# A nanobody against an actinomycete carrier domain

The target is a carrier domain-containing protein from Actinomycetes, and the sequence used here may be a single domain of it.

Target sequence: MSGIVTVVTEAFTRVVGEPPNRGAETTPEDVGSWGSLAHVQLVFEIERVLGIRMAESVLTNRTTVGALIEAAQAAQRAA

The binder is a 121-residue nanobody, numbered sequentially rather than by an antibody scheme.

Starting binder: QVQLVESGGGLVQAGGSLRLSCAASGYTDSIRFMGWFRQAPGKEREGVAAMLIRLGIPLYADSVKGRFTISRDKGKNTVYLQMDSLKPEDTATYYCAAWLRVSGTLMFWQWGQGTQVTVSS

Modelled complex:
Amino acid sequence: MSGIVTVVTEAFTRVVGEPPNRGAETTPEDVGSWGSLAHVQLVFEIERVLGIRMAESVLTNRTTVGALIEAAQAAQRAA
Amino acid sequence: QVQLVESGGGLVQAGGSLRLSCAASGYTDSIRFMGWFRQAPGKEREGVAAMLIRLGIPLYADSVKGRFTISRDKGKNTVYLQMDSLKPEDTATYYCAAWLRVSGTLMFWQWGQGTQVTVSS
Repeated sequence: MSGIVTVVTEAFTRVVGEPPNRGAETTPEDVGSWGSLAHVQLVFEIERVLGIRMAESVLTNRTTVGALIEAAQAAQRAA
Repeated sequence: QVQLVESGGGLVQAGGSLRLSCAASGYTDSIRFMGWFRQAPGKEREGVAAMLIRLGIPLYADSVKGRFTISRDKGKNTVYLQMDSLKPEDTATYYCAAWLRVSGTLMFWQWGQGTQVTVSS
């Protein structure tokens, strides 16, 4: 399907240590190991793999996996 | 290039304190994030605490919140990790790490050599 969805899902698993069990709807409440530090690591891993720069606000907005996918898609379109 | 040099590790009794420092040198303008990871024998390396350099925001793993404090010397490219109320579970090799962004496609982790922290019960 989408290459970005796969990249984000795999990066999430590598960095957070668990898969995003509710897919795009996955939240930090669903995955306790998805803390603020892990979130920043995750954003950096997505940027590294895709070669993109995501919006700075994403570093401090820890909401859903879907929001990360959308931010990555937006950053890729802007490149 | 960026080089990272850690110091301050050692042996301490549970409940004690240590302060780690990490000095960055070289092309430090590329540093977006600087902080500490640790690895205990038989475990994967995990994030401990870090500073978003541009924003000045400290970040912590849940396991160290309230016990560890990261800080930064604004006049130097140095971050410090004050570790209080140490537990045997904090025993690990502690690595300084920096996330570097040199260009849109050249982004990577730079690692120090590590410093041992051993907390005895």

The site on the target spans helical residues S36, L37, V40, Q41, F44, E47, R48, E56, L59 and T60, and loop residues G51, I52 and R53. All structures and binding effects here come from computation, not experiment.

Every replacement is in the binder, and each variant is compared with its parent, the best design so far.

## The hydrophobic patch and its rim

Should the variant with L52->Y and T105->S bind worse than the parent?

Prediction: Yes, far worse. In the parent, CDR2 residue L52 rests against target V40 and L59, while T105 in CDR3 only grazes target G51. The variant has no reliable pose. Tyrosine may fit poorly in leucine's place, but the two replacements cannot be separated.

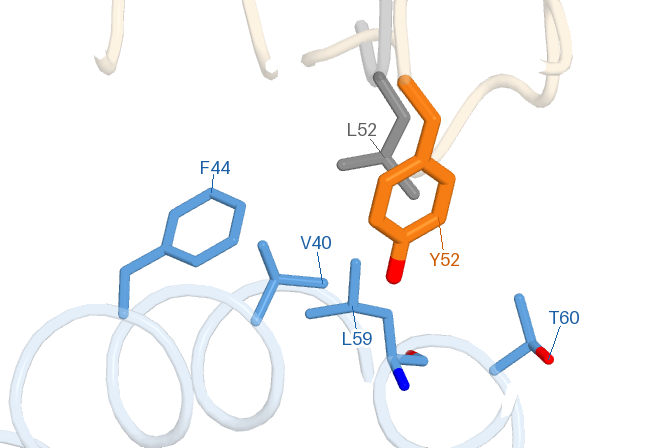
L52->Y near target V40, F44, L59 and T60, with the old side chain gray, the new one orange and target residues blue. These views use one predicted model apiece and draw its polar contacts as dashes; the description keeps to bonds found in a majority of the models.

Is F33->D harmful or helpful?

Prediction: Very harmful, apparently. F33 in CDR1 covers target L37, V40 and F44, and with aspartate the complex cannot be modelled with confidence. The likely cause is that a broad nonpolar ring gives way to a small charged group, which is costly to bury.

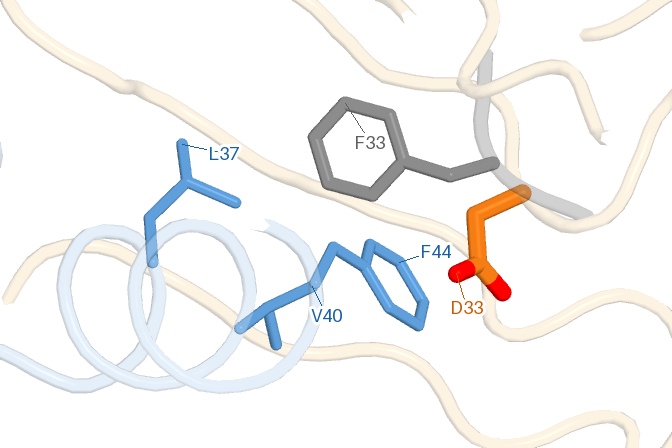
F33->D beside target L37, V40 and F44.

Is M107->I a replacement I would regret ordering?

Prediction: Probably; binding gets worse. M107 in CDR3 lies against target E47 and G51, whereas isoleucine only brushes E47. Binder W109 also leaves target F44, although binder R101 gains a hydrogen bond to the backbone of target I52. Methionine's long, flexible chain may reach where a branched one cannot.

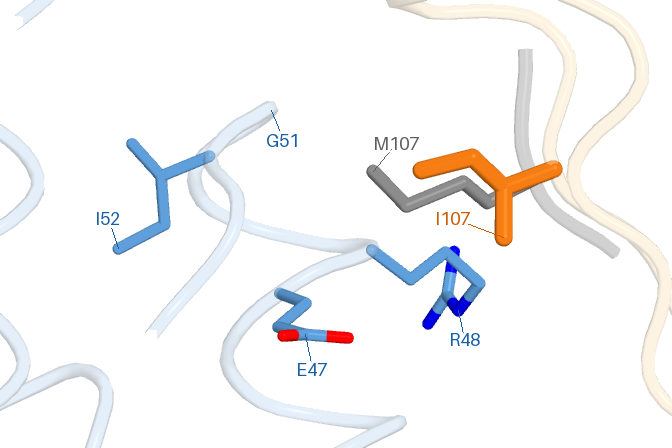
M107->I with target E47, R48, G51 and I52.

Would A50->N be a step backward?

Prediction: Yes, binding worsens. A50 in CDR2 scarcely reaches target L37. Asparagine packs against it, but binder W109 loses target F44. The added contact presses a polar amide against a nonpolar side chain, which may be a poor trade.

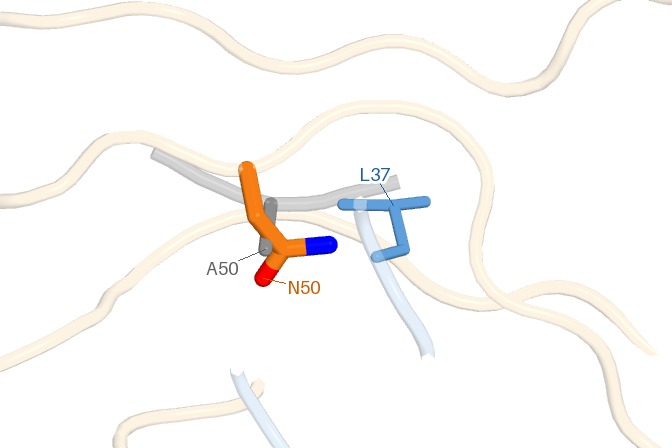
A50->N next to target L37.

Is L52->V together with L59->F deleterious to binding?

Prediction: Yes, deleterious. The shorter valine keeps target L59 but loses V40. Binder L59, also in CDR2, contacts target S36, L37 and V40, and phenylalanine extends this to target L59 and T60. Binder R32 gains contact with target R53. Broader contact does not guarantee a better fit, though either replacement could be responsible.

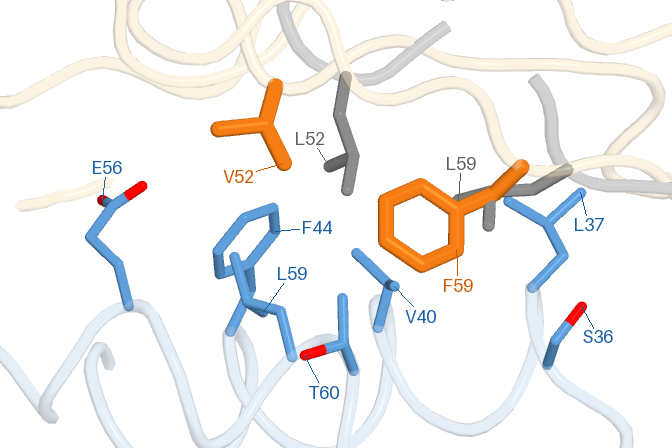
L52->V and L59->F among target S36, L37, V40, F44, E56, L59 and T60.

Should the L52->R variant bind worse than the parent?

Prediction: Yes, by a wide margin. Leucine sits on target V40 and L59, while arginine yields no dependable pose. A long, charged side chain probably suits neither the space nor its nonpolar lining.

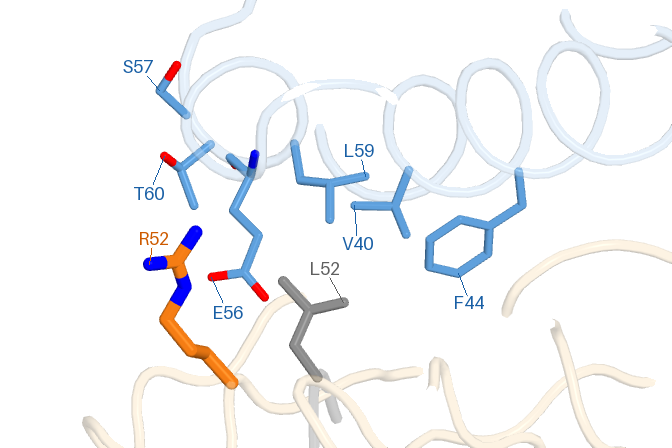
L52->R with target V40, F44, E56, S57, L59 and T60.

Is combining F33->V with M107->N harmful or helpful?

Prediction: Harmful, apparently. Valine keeps target F44 but no longer reaches L37 or V40. Asparagine swaps methionine's packing on target E47 and G51 for glancing contact with E47 and R48. Both shorter side chains cover less of the target, so both may contribute.

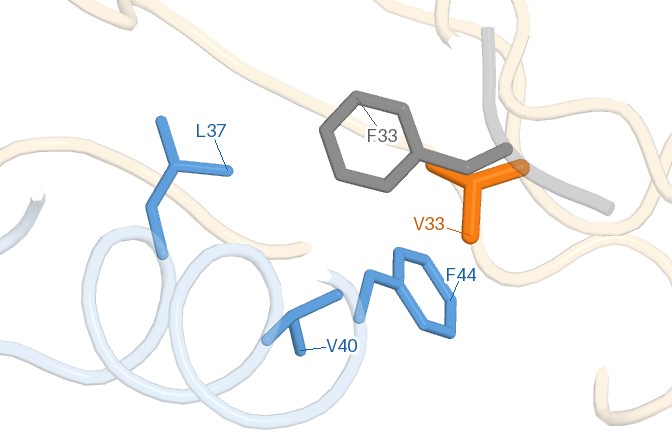
F33->V beside target L37, V40 and F44.

## CDR3 and the target's loop

Would I regret ordering R101->Y with F108->L?

Prediction: No, binding improves. R101 in CDR3 lies against target R53, bringing two positive charges together. Tyrosine keeps the packing without the charge. Position 108 makes no lasting target contact as phenylalanine or leucine. Hydrogen bonds also appear from binder W99 to target E47 and from binder T105 to the backbone of target G51.

Relief of repulsion is a plausible explanation, though L108 could act indirectly. Both replacements carry forward into the new parent.

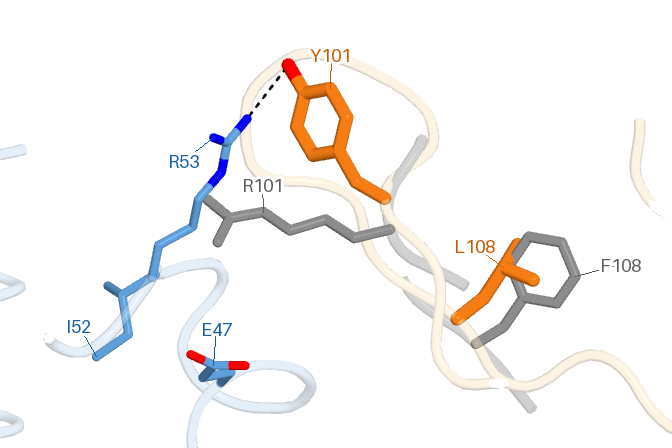
R101->Y and F108->L, with target E47, I52 and R53.

## CDR2 against the helices

Would L59->H be a step backward?

Prediction: Yes, a large one. Histidine retains target L37 and V40 but loses S36. Binder L52 also leaves V40, and the hydrogen bonds from binder W99 and T105 disappear. A polar ring in place of leucine seems to unsettle the interface well beyond its own position.

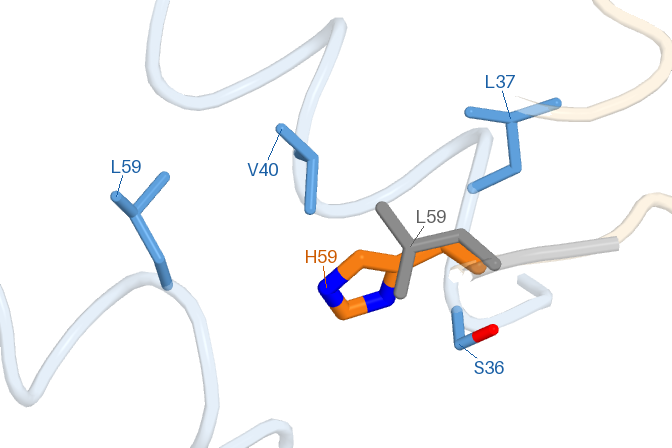
L59->H in the binder, near target S36, L37, V40 and L59.

Is A50->Y together with L52->M deleterious to binding?

Prediction: Yes, severely. In the parent, A50 skims target L37 and L52 contacts target V40 and L59. No trustworthy pose emerges for the variant. Methionine stays nonpolar while tyrosine adds considerable bulk, so crowding at position 50 is a reasonable but unconfirmed suspect.

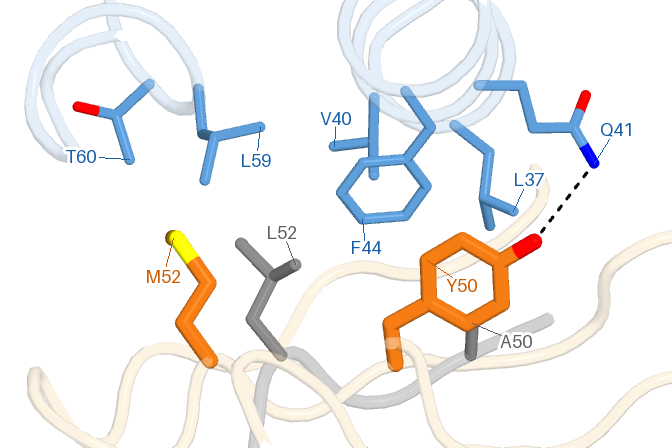
A50->Y and L52->M with target L37, V40, Q41, F44, L59 and T60.

## CDR3 around target E47

Should the variant with T105->D and M107->E bind worse than the parent?

Prediction: Yes, worse. T105 touches target G51 and hydrogen-bonds to its backbone, and M107 rests on target E47. Neither acidic replacement holds a steady contact. Binder W99 loses its hydrogen bond to E47, although binder R32 gains packing on target F44. Repulsion from E47 may combine with the lost packing.

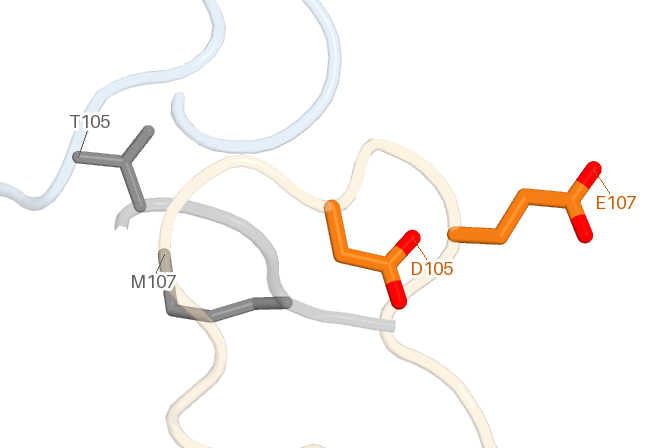
T105->D and M107->E, with the old binder laid onto the new pose.

Is W99->Y harmful or helpful?

Prediction: Neither, apparently. W99 in CDR3 packs against target F44 and R48 and hydrogen-bonds to E47. Tyrosine gives up R48 but keeps the other interactions, while binder T105 loses its packing on target G51. Either aromatic side chain, each with a hydrogen-bond donor, seems adequate here. The parent keeps W99.

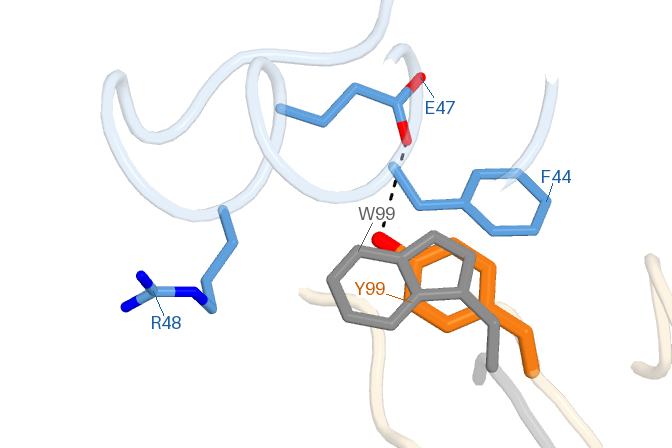
W99->Y with target F44, E47 and R48.

## CDR2 near target S36 and L37

Would I regret ordering I57->Y with L59->Q?

Prediction: Probably; binding gets much worse. I57 in CDR2 lightly touches target T60, and binder L59 covers target S36, L37 and V40. The variant cannot be placed with confidence. Glutamine, like histidine, makes position 59 more polar, though Y57 may share the blame.

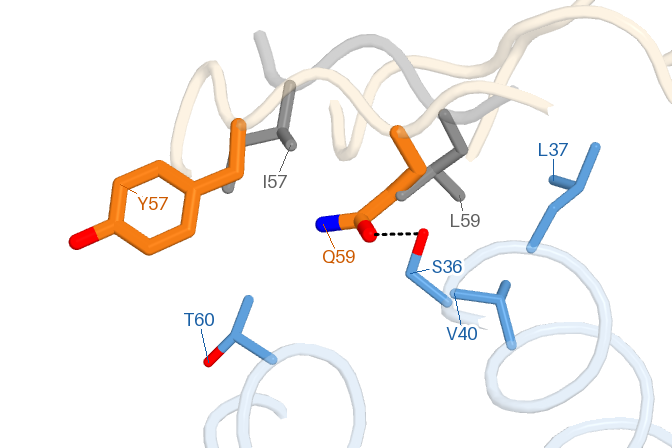
I57->Y and L59->Q near target S36, L37, V40 and T60.

Would A50->R with L59->P be a step backward?

Prediction: Yes, binding worsens sharply. The parent has a small alanine beside target L37 and a leucine on S36, L37 and V40; the variant has no credible pose. Arginine brings bulk and charge to a nonpolar surface, while proline shortens the side chain and may distort the strand. Either could suffice.

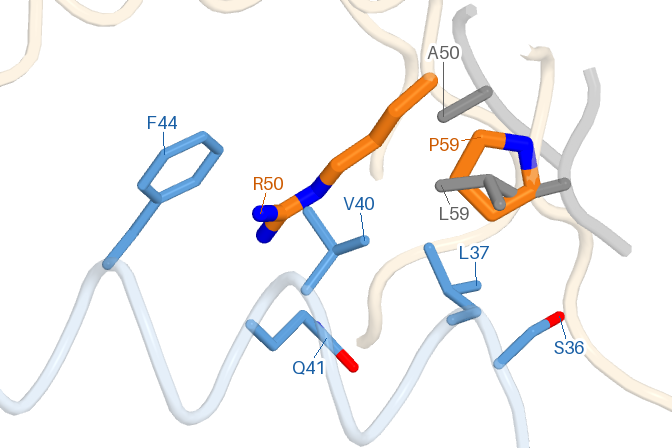
A50->R and L59->P with target S36, L37, V40, Q41 and F44.

## CDR3 along the rim

Is G104->P deleterious to binding?

Prediction: No, it is advantageous. G104 in CDR3 has no regular target contact, and proline only grazes target G51. Binder R32 gains packing on target F44 and R53, and binder R54 trades its salt bridge with target E56 for packing. The hydrogen bonds from binder W99 and T105 are lost.

These contacts do not clearly explain the gain; proline may stiffen the loop in a useful shape. P104 joins Y101 and L108 in the new parent.

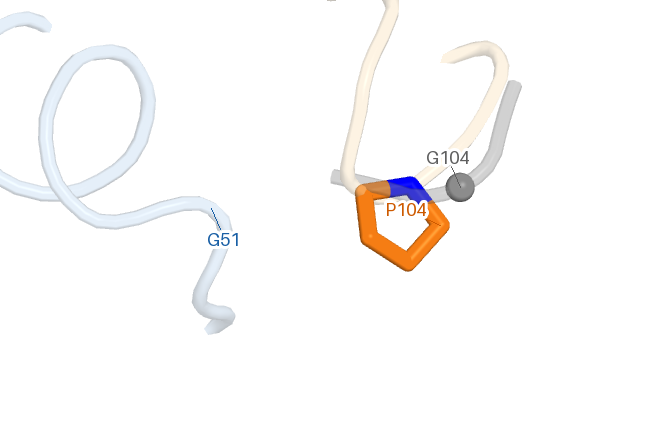
G104->P near target G51, with the old binder laid onto the new pose.

Should the variant with W99->Y and Y101->R bind worse than the parent?

Prediction: Yes, far worse. Y99 keeps target F44 and hydrogen-bonds to its backbone, but loses R48. R101 again puts positive charge against target R53. Binder R32 loses its packing on R53, and binder M107 leaves target R48 and G51. Binder R54 regains its salt bridge to target E56, and binder L59 contacts target S36.

Because W99->Y alone is neutral in the previous parent, R101 is the likelier cause, although Y99 may behave differently alongside P104.

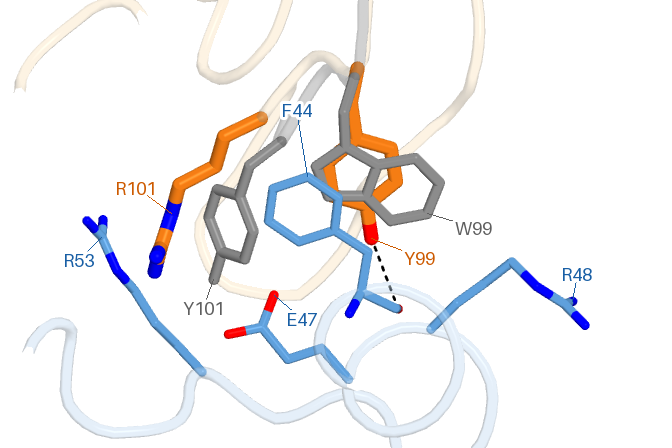
W99->Y and Y101->R with target F44, E47, R48 and R53.

## What the target wants

The best design carries R101->Y, G104->P and F108->L. Its interface is modelled with confidence, and it is predicted to bind far better than the starting nanobody.

Final binder: QVQLVESGGGLVQAGGSLRLSCAASGYTDSIRFMGWFRQAPGKEREGVAAMLIRLGIPLYADSVKGRFTISRDKGKNTVYLQMDSLKPEDTATYYCAAWLYVSPTLMLWQWGQGTQVTVSS

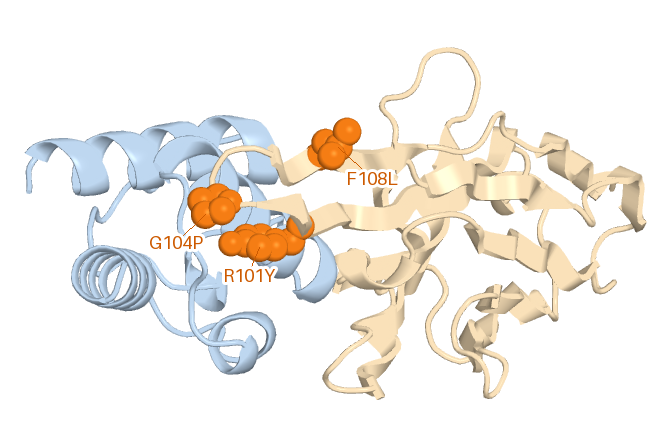
The final complex, with the target pale blue, the binder pale orange and side chains that differ from the start as orange spheres.

The predictions favor nonpolar coverage of target L37, V40, F44 and L59. In the binder, that means a broad aromatic ring at position 33, leucines at 52 and 59, and a small alanine at 50. Binder F37 and W109 add packing on target Q41, and W109 also reaches F44.

At the rim, they favor an aromatic residue at binder position 99, a flexible methionine at 107 and proline at 104. Uncharged tyrosine appears preferable to arginine at 101, facing target R53, while the contribution of L108 remains unresolved. Binder R32 forms salt bridges with target E47 and E56. Both it and binder R54 lie near target R53, so some like charge seems tolerable where acidic residues are close by.

The modelled outcomes argue against charged or polar side chains on the hydrophobic patch, extra bulk at binder position 50, shorter side chains at 33 and 107, and paired acidic residues at 105 and 107.